# Designing an antibody against ribosomal protein bL27

The target is bL27, a protein of the large subunit of the bacterial ribosome. The site combines its short strands and neighboring loops, where exposed hydrophobic side chains lie among charged ones.

Target sequence: MLLQLQIQLFASKKGAGSTRNGRDSHSKRLGAKLSDGQFAKAGAIIYRQRGTKIHPGFNVGRGGDDTLFAKMSGIIKFEKKHGRKKVSVYLQ

Starting antibody Fv: VH: QVQLVQSGAEVKKPGASVKVSCKASGYTFTNSFMHWVRQAPGQGLEWMGTIFPDDGGTNYAQKFQGRVSMTRDTSTSTVYMELSSLRYEDTAVYYCAREELIRSKRGIRFILKGLDYWGQGTLVTVSS VL: QSVLTQPASVSGSPGQSITISCTGTSSDVGYLDSVSWYQQHPGKAPKLMIYEVSKRPSGVSSRFSGSKSGNTASLTISGLQAEDEADYYCFSQGSNGSSVFGGGTKLTVL

All structures and binding effects here are computed, and none is measured in a laboratory. Numbering runs sequentially along each chain, without an antibody numbering scheme. Each candidate is made from, and compared with, the best design so far, called the template.

## The CDR-H2 and CDR-H3 loops

What does heavy-chain Asp55Ser do, given that the aspartate forms a salt bridge with the target's Lys71? The predicted effect is strongly negative, and no reliable pose emerges. Serine carries no charge, so the lost pairing is the likely cause.

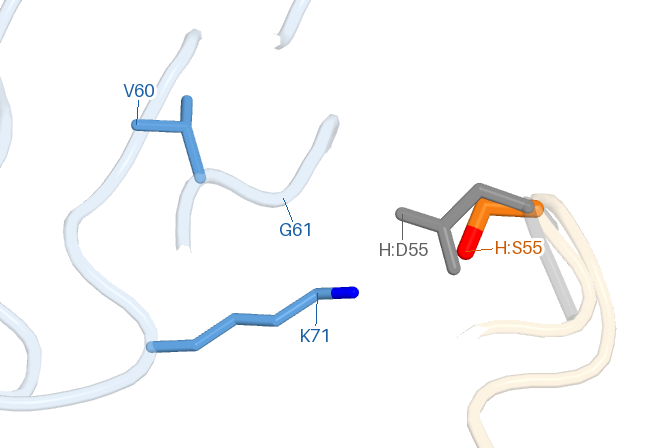
Heavy-chain Asp55Ser, overlaid on the template's pose near target Lys71, with the old side chain gray, the new one orange and target residues blue. The close-ups each come from a single predicted structure, whose polar contacts are dashed; the text goes by what most predictions agree on, which may be fewer bonds.

What about heavy-chain Leu101Pro with Phe110Gly? Both original residues rest against the target's Phe69, and Phe110 also meets Ile45 and Thr67 and shares a backbone hydrogen bond with Gly43. The candidate comes out far behind in the prediction, with no dependable placement. Lost hydrophobic surface or an altered loop shape could be responsible, and the two mutations cannot be judged separately here.

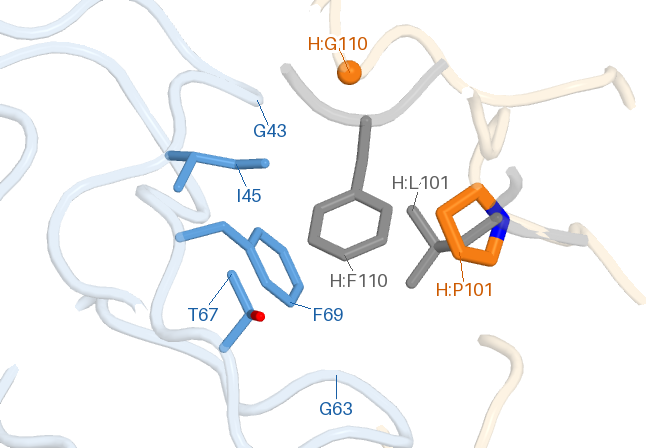
Heavy-chain Leu101Pro and Phe110Gly, overlaid on the template's pose near target Ile45, Thr67 and Phe69.

How does heavy-chain Phe52Tyr fare, where the ring lies against the target's Gly61, Phe69 and Lys71? Predicted affinity rises, and this becomes the template. Tyrosine keeps that packing and gains a hydrogen bond to the backbone of target Arg62, so its hydroxyl probably adds a polar anchor at little cost.

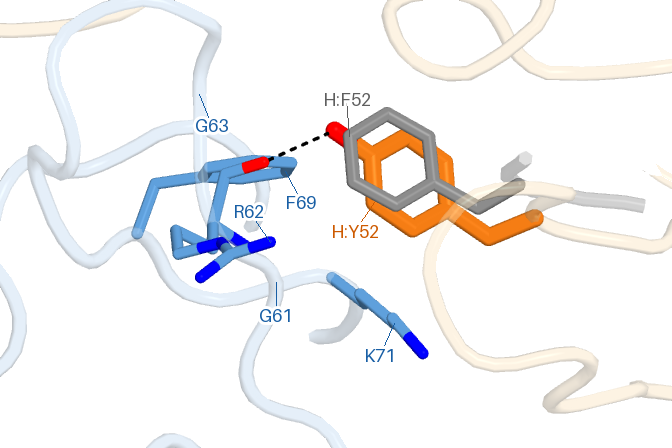
Heavy-chain Phe52Tyr beside target Gly61, Arg62, Phe69 and Lys71.

Heavy-chain Asp54 pairs with the target's Arg62, so what follows from Asp54Ser? The mutation is predicted to impair binding. Serine finds no lasting contact and the pose shifts, suggesting that the salt bridge helps position the loop.

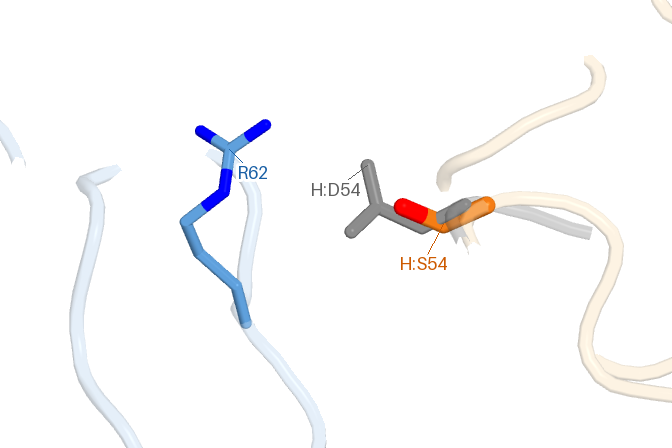
Heavy-chain Asp54Ser near target Arg62.

What happens with heavy-chain Ile108Asp, at a residue whose backbone hydrogen-bonds to that of the target's Ile45? It is predicted to be helpful and is carried forward. The same backbone bond remains, so the contacts do not explain the gain, though a negative charge may suit this lysine- and arginine-rich target.

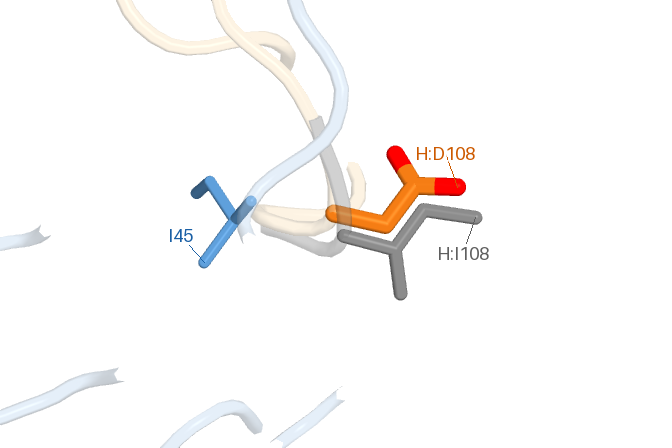
Heavy-chain Ile108Asp beside target Ile45.

## The hydrophobic patch and its charged border

What is the effect of heavy-chain Phe33Leu, which replaces a CDR-H1 ring lying against the target's Phe69 and Lys71? Predicted affinity falls sharply, and the model cannot place the antibody with confidence. Leucine is also hydrophobic, so the ring's size and flat face probably matter.

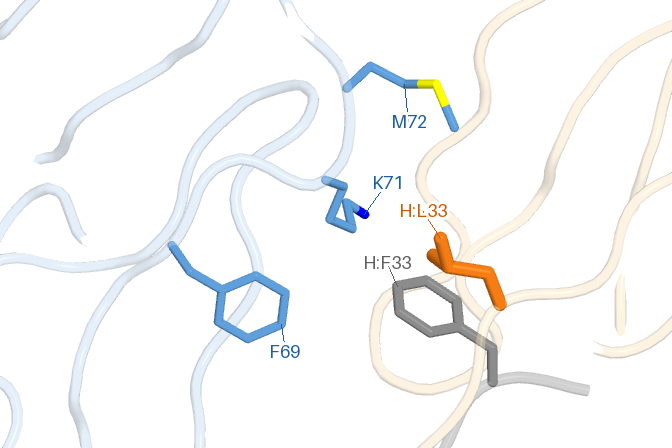
Heavy-chain Phe33Leu near target Phe69, Lys71 and Met72.

How does heavy-chain Asp55Glu do alongside light-chain Gly97Ile? The aspartate pairs with the target's Lys71, while the glycine only grazes Met72. Together they are predicted to be very harmful, leaving no trustworthy pose. The longer acid might misplace its charge, or isoleucine might crowd the light-chain loop, but neither is tested alone.

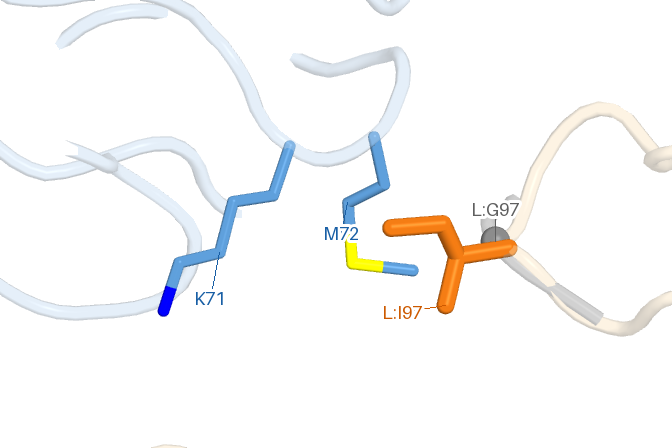
Light-chain Gly97Ile, overlaid on the template's pose near target Lys71 and Met72.

And heavy-chain Asp54Trp with Lys105Tyr, where the aspartate bridges to the target's Arg62 and the lysine has no regular partner? The predicted effect is severely negative, and the binding arrangement is uncertain. Losing the acid fits the earlier serine result, although either bulky ring could add to the damage.

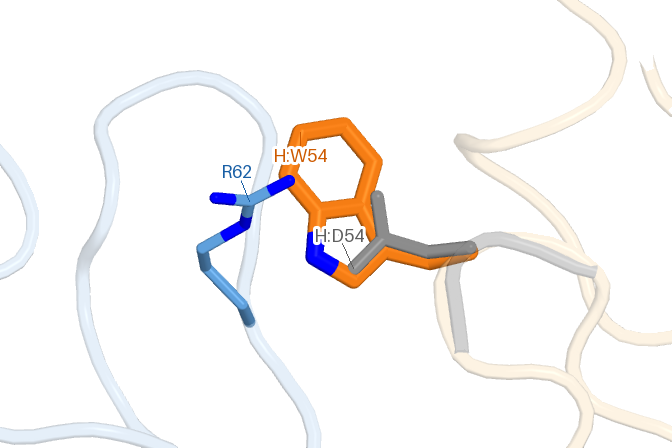
Heavy-chain Asp54Trp, overlaid on the template's pose near target Arg62.

Heavy-chain Arg109 brushes the target's Gly43, Ala44 and Ile45, so how does Arg109Phe compare? It comes out behind in the prediction. The ring settles against target Lys41, Gly43 and Ala44, but the pose moves, so the new packing may come at the expense of the overall fit.

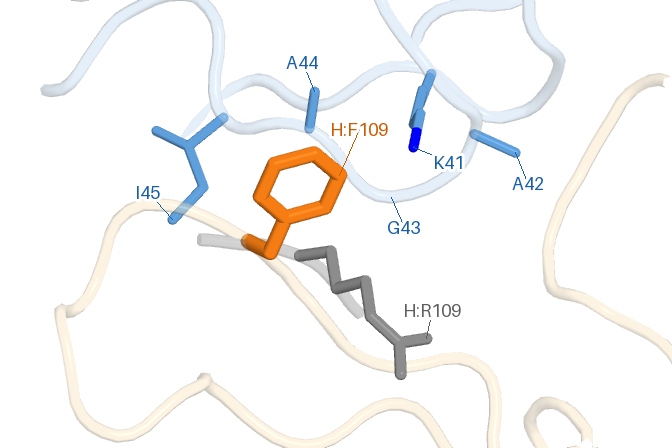
Heavy-chain Arg109Phe beside the target loop from Lys41 to Ile45.

What does heavy-chain Leu101Gly do to a position that presses on the target's Phe69? It is predicted to impair binding greatly, and no convincing pose is found. As with the proline-containing candidate, the leucine side chain is gone, which points to its packing as an important support.

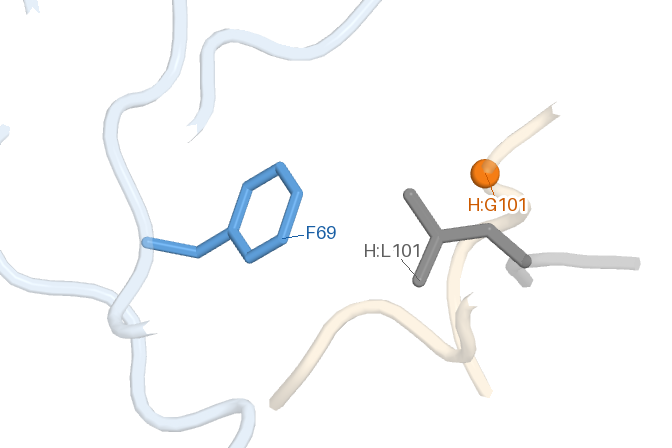
Heavy-chain Leu101Gly near target Phe69.

## The light chain and the surrounding heavy-chain contacts

What comes of heavy-chain Leu112Met with light-chain Asn96Ser? The leucine has no consistent target contact, and the asparagine skims the target's Met72 and Leu91. The pair is predicted to improve binding, and both mutations enter the template. Methionine lightly touches target Gly43, Ala70 and Lys71, while serine keeps the asparagine's faint contacts. The flexible methionine may fill a gap, but the credit cannot be divided.

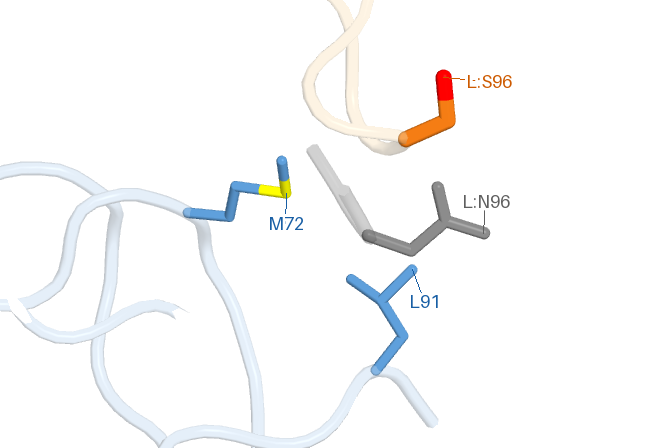
Light-chain Asn96Ser near target Met72 and Leu91.

What about heavy-chain Phe110Tyr, where the ring meets the target's Ile45, Thr67 and Phe69 and the backbone bonds to Gly43? It is predicted to be harmless but no better, so the template stays. Tyrosine keeps these contacts except for Thr67, and its hydroxyl gains no hydrogen bond, suggesting that the ring does the work.

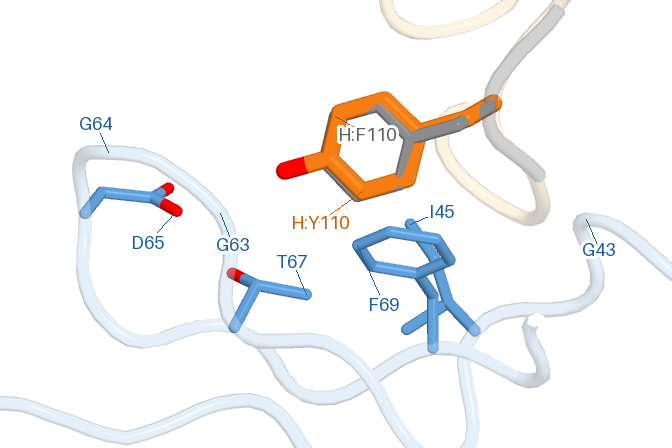
Heavy-chain Phe110Tyr among target Gly43, Ile45, Thr67 and Phe69.

Heavy-chain Gly57 makes only glancing contact with the target's Lys71, so what does Gly57Glu bring? The predicted effect is positive, and the mutation is kept. Glutamate forms a salt bridge with Lys71 and a hydrogen bond to the backbone of target Asn59. Its length probably lets it serve both partners.

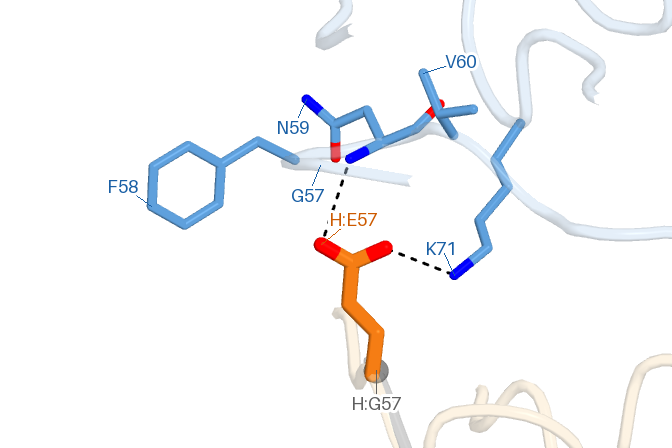
Heavy-chain Gly57Glu near target Asn59 and Lys71.

How does light-chain Gly30Arg fare, at a position without a stable target contact? Predicted affinity falls. The pose shifts, with the arginine and light-chain Tyr31 lying against target Phe39. Heavy-chain Asn59 gains a hydrogen bond to target Asn59, and heavy-chain Phe110 gains packing against Gly43. However, heavy-chain Phe33 leaves the target's Phe69, and heavy-chain Tyr52 loses Gly61 and its bond to the Arg62 backbone. These central losses seem to outweigh the gains.

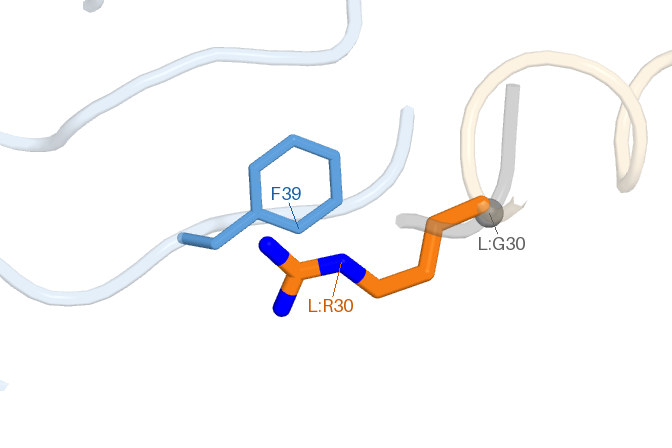
Light-chain Gly30Arg near target Phe39, with the template overlaid on the candidate's pose.

What does heavy-chain Glu57Asp do, when the glutamate reaches the target's Lys71 and the backbone of its Asn59? The candidate comes out behind in the prediction. The salt bridge survives, but the hydrogen bond disappears, and heavy-chain Tyr52 no longer rests on target Gly61. Aspartate appears too short to hold both partners.

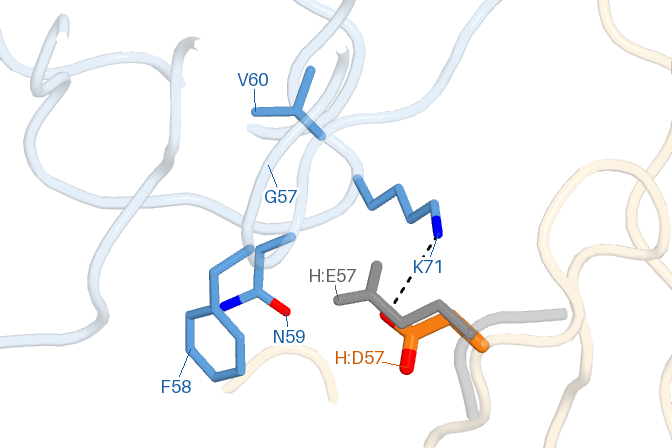
Heavy-chain Glu57Asp near target Asn59 and Lys71.

And heavy-chain Arg109Gly, at the arginine lightly touching the target's Gly43, Ala44 and Ile45? It is predicted to be harmful. Those faint contacts persist, but heavy-chain Phe110 loses its packing against target Thr67. Since phenylalanine also does worse here, arginine may help shape the loop in a way its contacts do not reveal.

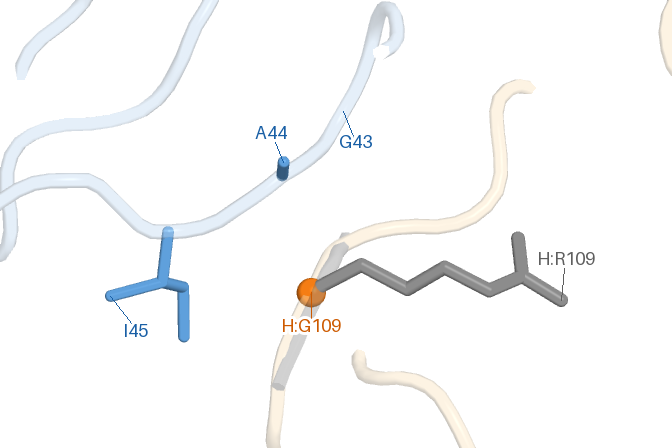
Heavy-chain Arg109Gly beside target Gly43, Ala44 and Ile45.

## What the target wants

The best design carries heavy-chain Phe52Tyr, Gly57Glu, Ile108Asp and Leu112Met, plus light-chain Asn96Ser. It comes out far ahead of the start in the prediction, with a confidently modelled interface.

Final sequence: VH: QVQLVQSGAEVKKPGASVKVSCKASGYTFTNSFMHWVRQAPGQGLEWMGTIYPDDGETNYAQKFQGRVSMTRDTSTSTVYMELSSLRYEDTAVYYCAREELIRSKRGDRFIMKGLDYWGQGTLVTVSS VL: QSVLTQPASVSGSPGQSITISCTGTSSDVGYLDSVSWYQQHPGKAPKLMIYEVSKRPSGVSSRFSGSKSGNTASLTISGLQAEDEADYYCFSQGSSGSSVFGGGTKLTVL

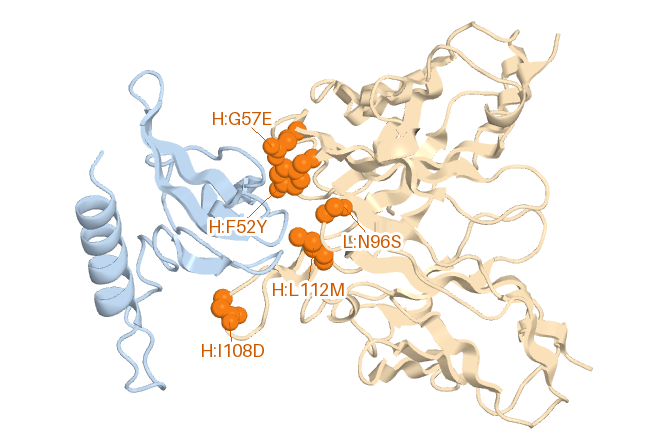
The whole final complex, with the target pale blue, the antibody pale orange and side chains that differ from the start as orange spheres.

The predictions favor a hydrophobic cluster around the target's Phe69, built from heavy-chain Phe33, Tyr52, Leu101 and either phenylalanine or tyrosine at 110. Beside it they favor acids: heavy-chain Asp54 for the target's Arg62, and heavy-chain Asp55 and Glu57 for its Lys71. Heavy-chain Tyr52 and Glu57 also reach the target's backbone.

In CDR-H3, heavy-chain positions 108 and 110 bond backbone to backbone with the target's Ile45 and Gly43, with aspartate preferred over isoleucine at 108 and arginine best retained at 109. Heavy-chain Met112 and light-chain Ser96 are favored as a pair.

The predictions argue against shrinking the central hydrophobic side chains, neutralizing heavy-chain Asp54 or Asp55, shortening heavy-chain Glu57, or adding contacts at the edge that pull the antibody out of its pose.